Mutating a minibinder against a motility quorum-sensing regulator

Target, the Thermodesulfovibrio regulator or possibly one domain of it: MATRKKPAPKKKPHYDLCKFKNLFSNPGKRCITNTAFKGAGELGYMDEDEITDVIEKLSNKNFYKSMPSDRFPELWQDVYIFKDDENDIEIYIKIQIFENKAILVQFKEYKKEEI

Starting binder, 68 residues: NNEEKEERDQENYDKLTVNASILREDIASLTKELMSGSAKDPRETFMEIMEKTRMLGYVLGEIAKILQ

The two are predicted to dock like this:
Amino acid sequence: MATRKKPAPKKKPHYDLCKFKNLFSNPGKRCITNTAFKGAGELGYMDEDEITDVIEKLSNKNFYKSMPSDRFPELWQDVYIFKDDENDIEIYIKIQIFENKAILVQFKEYKKEEI
Amino acid sequence: NNEEKEERDQENYDKLTVNASILREDIASLTKELMSGSAKDPRETFMEIMEKTRMLGYVLGEIAKILQ
Repeated sequence: MATRKKPAPKKKPHYDLCKFKNLFSNPGKRCITNTAFKGAGELGYMDEDEITDVIEKLSNKNFYKSMPSDRFPELWQDVYIFKDDENDIEIYIKIQIFENKAILVQFKEYKKEEI
Repeated sequence: NNEEKEERDQENYDKLTVNASILREDIASLTKELMSGSAKDPRETFMEIMEKTRMLGYVLGEIAKILQ
């Protein structure tokens, strides 16, 4: 039996962003983890509609990185950085499409490491 | 850094439990179709159940690693 190697990190989205946004717009097809709700609340996003408004503004130019899983491609995650120029903040957004549902895994302020 | 690891573990735990919950609901729905005779293609439905069950086992294993 061949030994399975860990997949290399991807520099392009694993999931189709348009598909994610379409699923996320449907309340029956979206899931927001407790971690993501907590992060959104800390940024002042108080309900799912406000979070959804941010998701609708995402584009492929916001793509940051893909985070691989060893066993199942369905468990991969994509990260986007959304620039909110009006408030001078960047939002770290981690997503997954899983079993035809859009999962928001993380939604928090992006803080770049310095030095 | 233990604090960063604990935060990643909590994030992963929250996501994996959502993944597991979705798989459980899908398996239950497909099983109901199979047992009620309403499945359009019972062989395909059974194969879907098997595939989702295999993935659920993996997801639960990843959760168990975090809980240790």

The site combines a strand surface (target C31, Q77, K94, Q96, F98, K101, I103, V105, Q106), a helical edge (N34, T35) and loops (T33, S69 through P73, L75, E99). The binder's first helix lies along the strands, while its second meets the loops. All structures here are computed, so read every effect on binding as a prediction and none as a measurement. Each trial mutates the template, meaning the best binder so far.

1. How does the K15->Y variant stack up against the template on predicted binding? Prediction: Roughly level. In the binder's first helix, K15 packs against target Q77 and V105, and tyrosine does the same. A ring can apparently stand in for lysine's hydrocarbon stem. The template keeps K15.

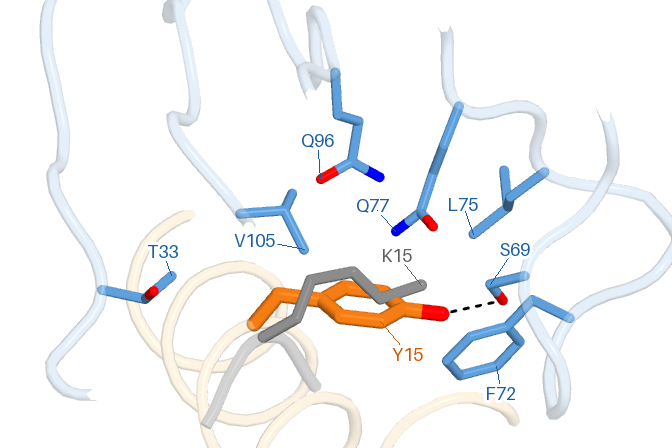
K15->Y near target Q77 and V105, with the old side chain gray, the new one orange and target residues blue. These views use one predicted model apiece and draw its polar contacts as dashes; only those that persist from model to model count as bonds in the text.

2. Does the variant with E11->N, D14->K and Y58->W retain less predicted affinity than the template? Prediction: Yes, far less, and no reliable bound arrangement emerges. In the template, E11 forms a salt bridge with target K94, D14 hydrogen-bonds to target T35, and Y58, on the second helix, rests on target R71, F72 and L75. Removing both acids may undo the polar anchoring, though the bulkier tryptophan could also contribute.

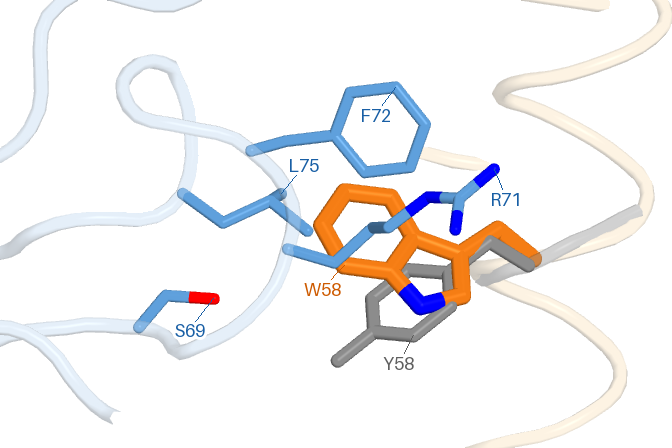
Y58->W overlaid on the template's pose, near target R71, F72 and L75.

3. Taken together, are L23->R, R54->M and Y58->W predicted to be beneficial, detrimental or neutral? Prediction: Strongly detrimental, leaving the binder's placement uncertain. Binder L23 lies against target F98 and E99, and R54 against target F72, close to the like-charged R71. Methionine should relieve that repulsion, but a charge beside F98 or a larger ring at 58 may cost more.

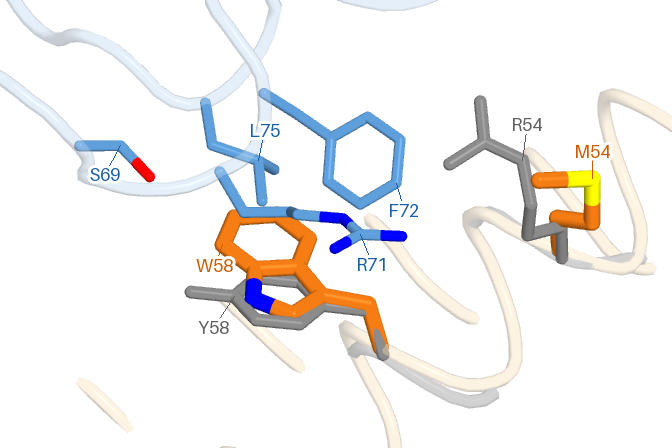
Y58->W and R54->M overlaid on the template's pose, near target R71 and F72.

4. What do V18->I, L23->Q and Y58->V do to predicted affinity? Prediction: They lower it sharply, and the model cannot dock the variant convincingly. Binder V18 sits on target C31 and I103, where isoleucine might be crowded. Glutamine puts a polar group by target F98, and valine removes the ring at 58. Any of these could matter.

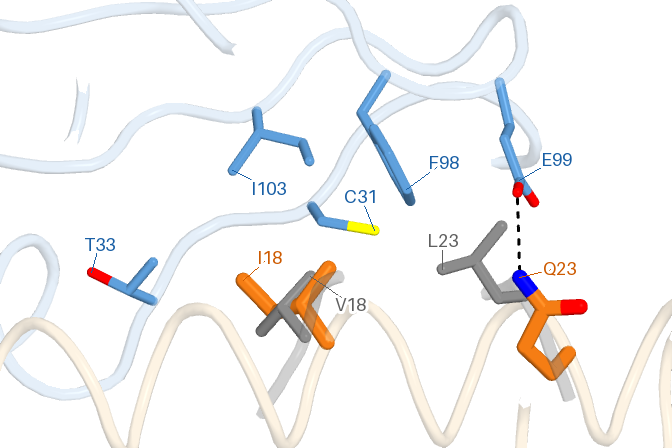
V18->I and L23->Q near target C31, I103 and F98.

5. How does a variant carrying E11->T, D14->N and N19->Q compare with the template? Prediction: Far behind, without a dependable binding mode. Threonine cannot reproduce the salt bridge to target K94, and asparagine removes the charge facing target T35. Glutamine lengthens binder N19, which hydrogen-bonds to target Q96. These polar contacts may need particular charges and lengths.

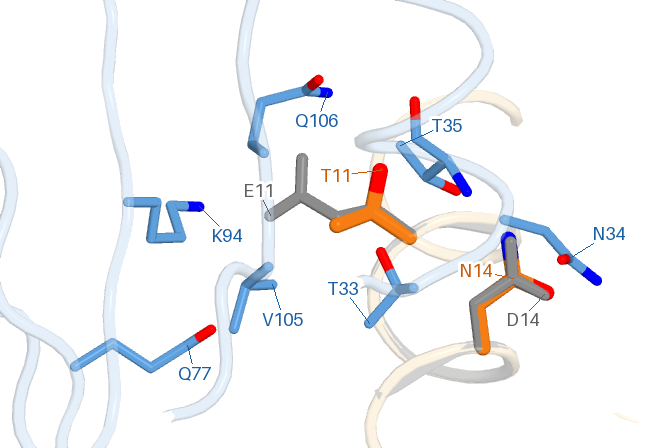
E11->T and D14->N overlaid on the template's pose, near target T35, K94 and Q106.

6. Is predicted affinity lower with I22->D, L23->E and R54->K? Prediction: Yes, much lower, and the complex is poorly defined. Binder I22 and L23 both cover target F98 and E99. Acids there would face an aromatic ring and a like charge, a plausible cause, although the milder change at 54 cannot be excluded.

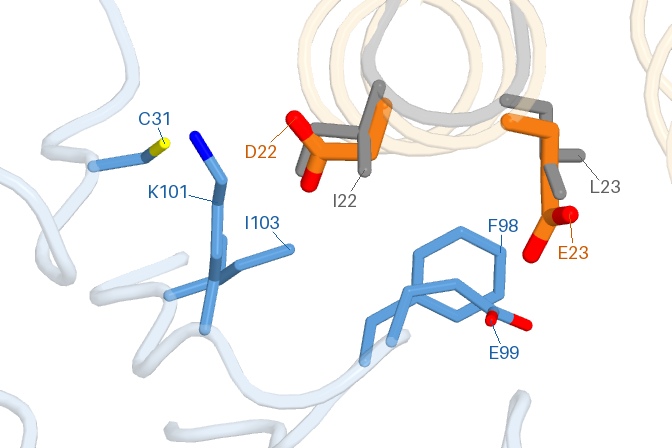
I22->D and L23->E overlaid on the template's pose, near target F98, E99 and K101.

7. Choose one label for the predicted effect of Y58->T: beneficial, detrimental or neutral. Prediction: Neutral. Threonine still touches target F72 but gives up R71 and L75. Meanwhile, binder D14 gains packing on target T35, and I22 on target C31. The ring seems dispensable, so its loss alone is unlikely to explain trial 4. Y58 stays.

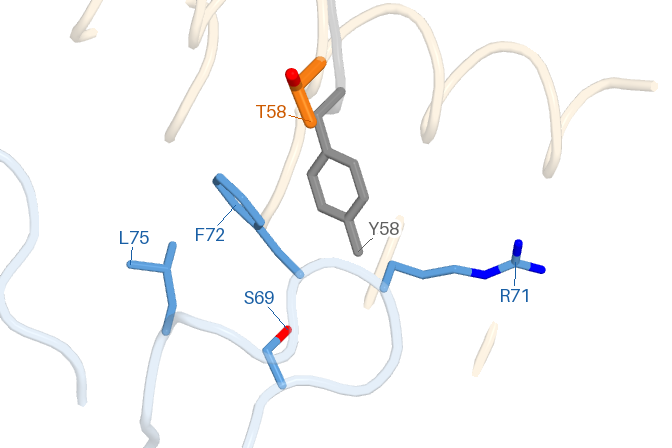
Y58->T near target R71, F72 and L75.

8. How do E11->L, K52->Q and M55->V affect predicted affinity? Prediction: They reduce it greatly, and no trustworthy complex forms in the model. The mutations remove the salt bridges from binder E11 to target K94 and from binder K52 to target E99. They also shorten M55, which reaches target F72, E74 and F98. The costs cannot be separated.

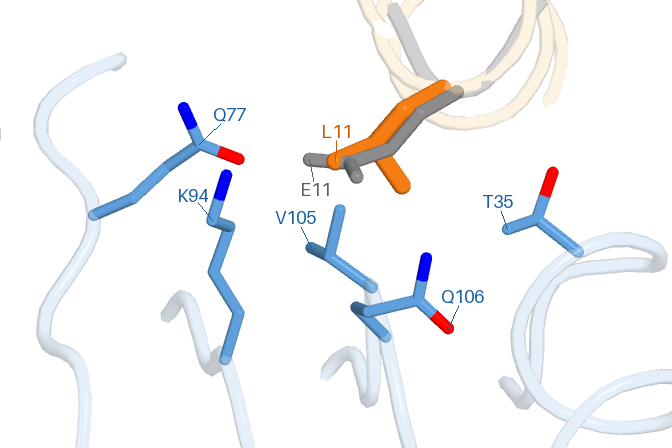
E11->L overlaid on the template's pose, near target K94, V105 and Q106.

9. Where does the variant with E11->K, L23->I and D26->E stand against the template? Prediction: Far behind, with its position on the target unresolved. Lysine at 11 would face target K94 with the same charge, a likely penalty. Isoleucine also reshapes the contact with target F98, while glutamate keeps a negative charge near target E99.

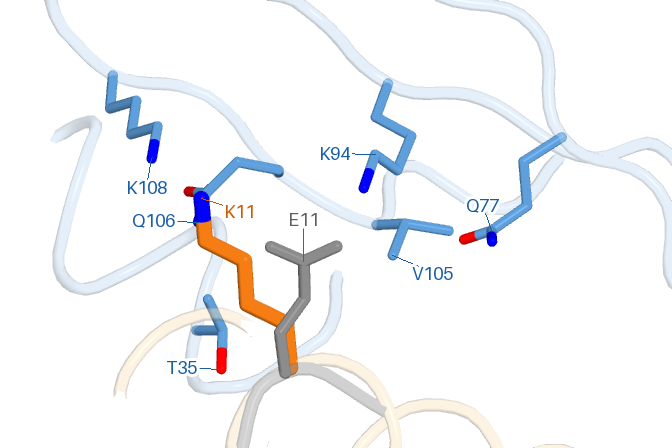
E11->K overlaid on the template's pose, near target K94, Q106 and K108.

10. Does the binder lose predicted affinity with E11->Q, I22->L and L23->F? Prediction: Yes, a great deal, and its docking becomes unreliable. Glutamine matches glutamate's size but cannot form the salt bridge to target K94. The other replacements stay hydrophobic while changing shape over target F98. Either charge or fit could be responsible.

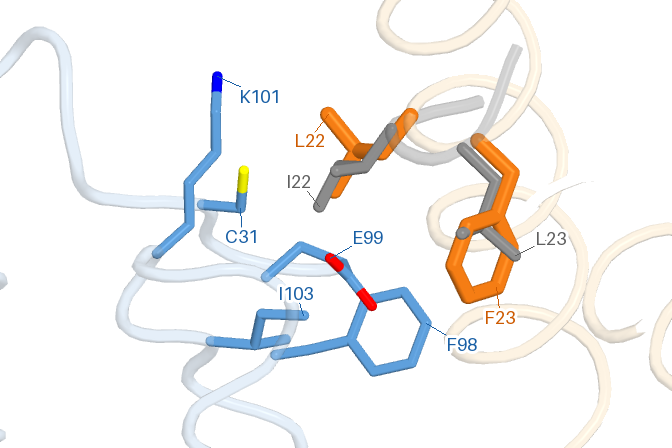
I22->L and L23->F near target F98, E99 and K101.

11. Is E25->Q predicted to be beneficial, detrimental or neutral? Prediction: Beneficial. Binder E25 only grazes target K101, and glutamine makes no lasting contact, although binder E11 gains packing on target Q106. These contacts do not readily explain the improvement. The variant becomes the template.

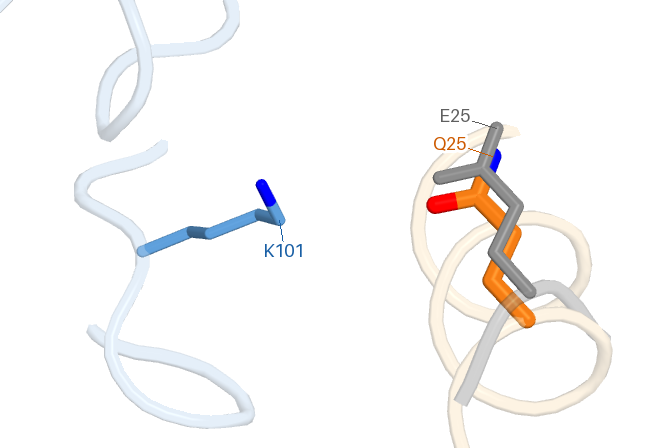
E25->Q near target K101.

12. What does D14->E do to predicted affinity? Prediction: It lowers it. Aspartate hydrogen-bonds to the side chain and backbone of target T35. Glutamate keeps those bonds, adds one to the backbone of target N34 and packs along T33 through T35, but binder E11 loses its packing on T35. The extra length may disturb the helix's seating despite the added contacts. D14 stays.

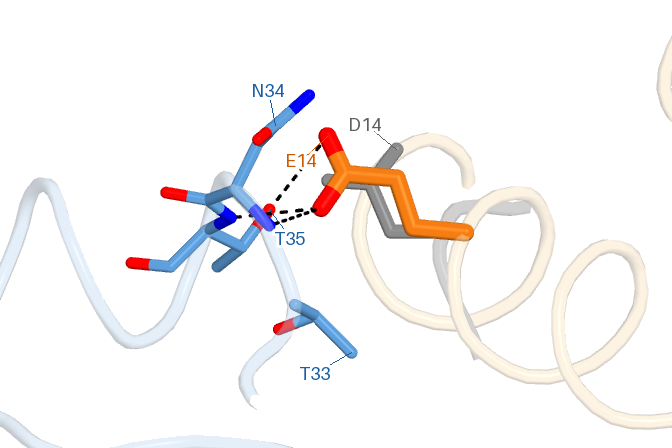
D14->E near target T33, N34 and T35.

13. How does the variant with N12->E, K15->N and N19->I stack up against the template? Prediction: Ahead of it. Binder position 12, previously without a stable contact, now hydrogen-bonds to target S69 and packs on R71. N15 gives up lysine's contacts with target Q77 and the L75 backbone but takes over the Q96 hydrogen bond from N19, while I19 lies against target L75 and F98. Binder D9 and L16 also engage target R71. Polar and hydrophobic groups seem better matched to their partners, though no mutation can be credited alone. All three enter the template.

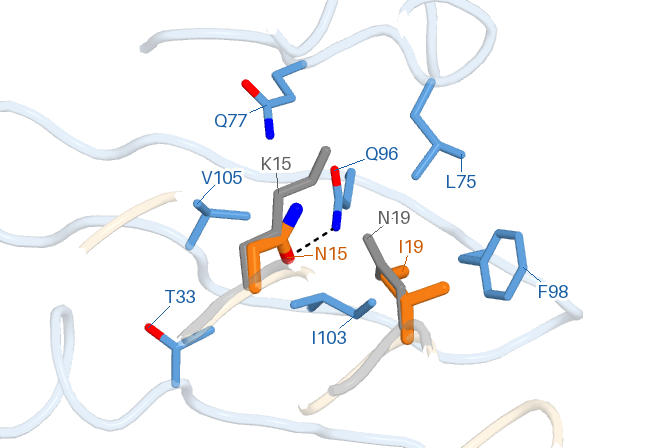
K15->N and N19->I near target L75, Q96, F98 and V105.

14. Do R24->Q, D26->S and K65->E leave the binder with less predicted affinity? Prediction: No, about the same. Position 24 makes no steady contact either way. S26 replaces the repulsion from target E99 with a hydrogen bond, and E65 forms a salt bridge with target R71. However, binder D9 loses its own bridge to R71, and Q25 loses a hydrogen bond it makes to target K101 in this template. Gains and losses may cancel. The template is unchanged.

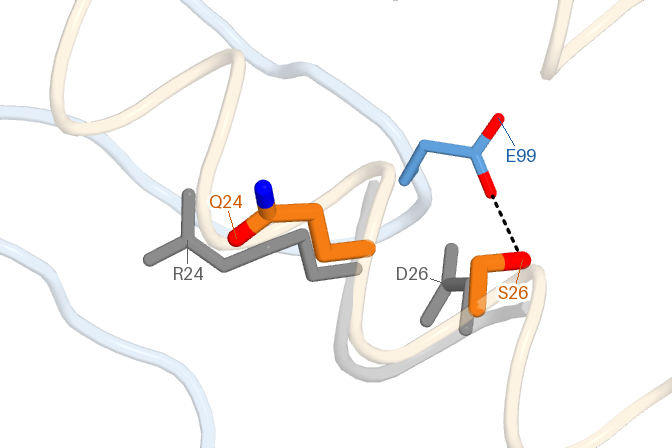
D26->S and R24->Q, shown with target E99.

15. Which label suits the predicted effect of N15->Y: beneficial, detrimental or neutral? Prediction: Neutral. Tyrosine keeps the hydrogen bond to target Q96 and the packing on V105, and adds packing on S69. In exchange, binder E11 loses its bridge to target K94, and E12 its bond to target S69. The ring seems to gain contacts at its neighbors' expense. N15 stays.

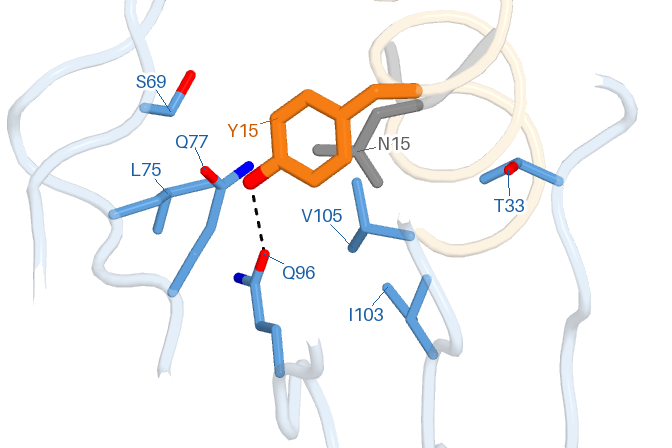
N15->Y near target S69, Q96 and V105.

16. How does D14->I change predicted affinity? Prediction: It lowers it. Isoleucine only brushes target T33, N34 and T35 and cannot make aspartate's hydrogen bonds to T35. Binder D9 also loses its bridge to target R71. With trial 12, this suggests that the spot prefers a short hydrogen-bond acceptor. D14 is retained.

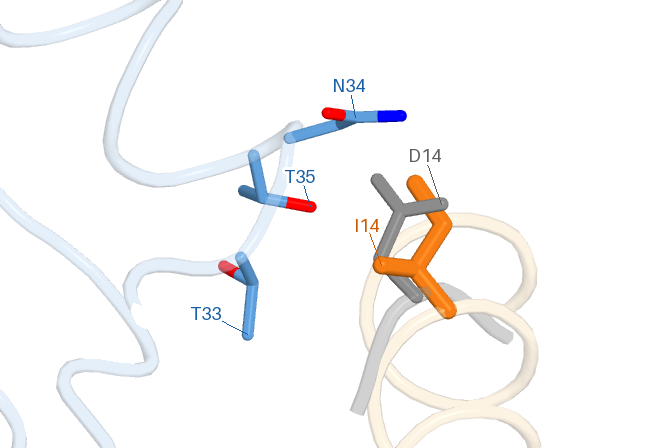
D14->I near target T33, N34 and T35.

17. How does the D26->S variant compare with the template? Prediction: Roughly level. Serine removes the like charge near target E99 but hardly touches that residue. Binder L16 gains packing on target F72, while Q25 loses its bond to target K101. As in trial 14, easing the repulsion brings no net gain, and D26 stays.

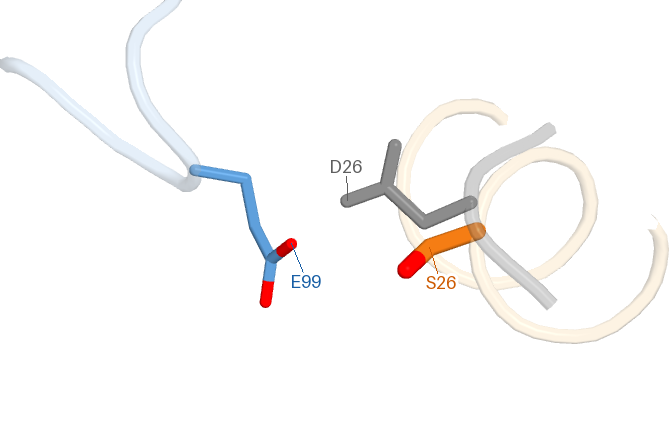
D26->S near target E99.

The best design overall comes from trial 13. It carries N12->E, K15->N, N19->I and E25->Q, has a confidently modeled interface, and is predicted to bind better than the start.

Final binder: NNEEKEERDQEEYDNLTVIASILRQDIASLTKELMSGSAKDPRETFMEIMEKTRMLGYVLGEIAKILQ

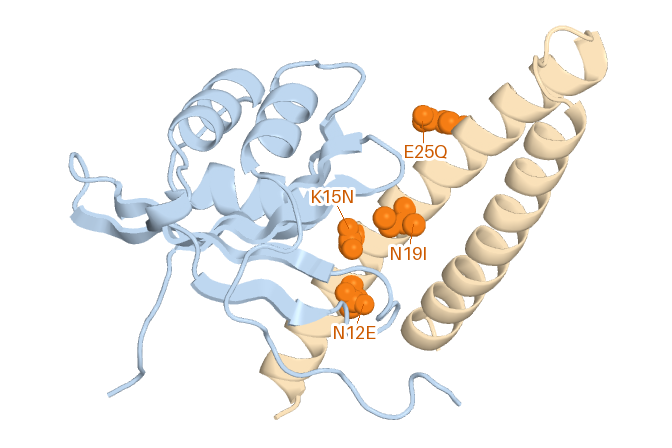
The final complex, with the target pale blue, the binder pale orange and side chains that differ from the start as orange spheres.

The predictions favor a first helix with polar anchors beside a hydrophobic stripe. Binder position 14 has the clearest preference: aspartate against target T35, with both glutamate and isoleucine faring worse. Binder V18, I19, I22 and L23 cover the patch formed by target C31, L75, F98 and I103. E11 pairs with target K94, and L23 lies on F98. Every variant that changes either fares far worse, but always alongside other mutations, so their individual importance is inferred.

The favored design also places acids near target R71 (binder D9, E12 and E62), a hydrogen-bonding residue at 15 facing target Q96, binder K52 opposite target E99, and a neutral glutamine at 25. There is latitude for tyrosine at 15, serine at 26 and threonine at 58. The predictions argue against putting charges on the F98 patch, stripping the acids at 11 and 14, and assuming that extra contacts mean tighter binding.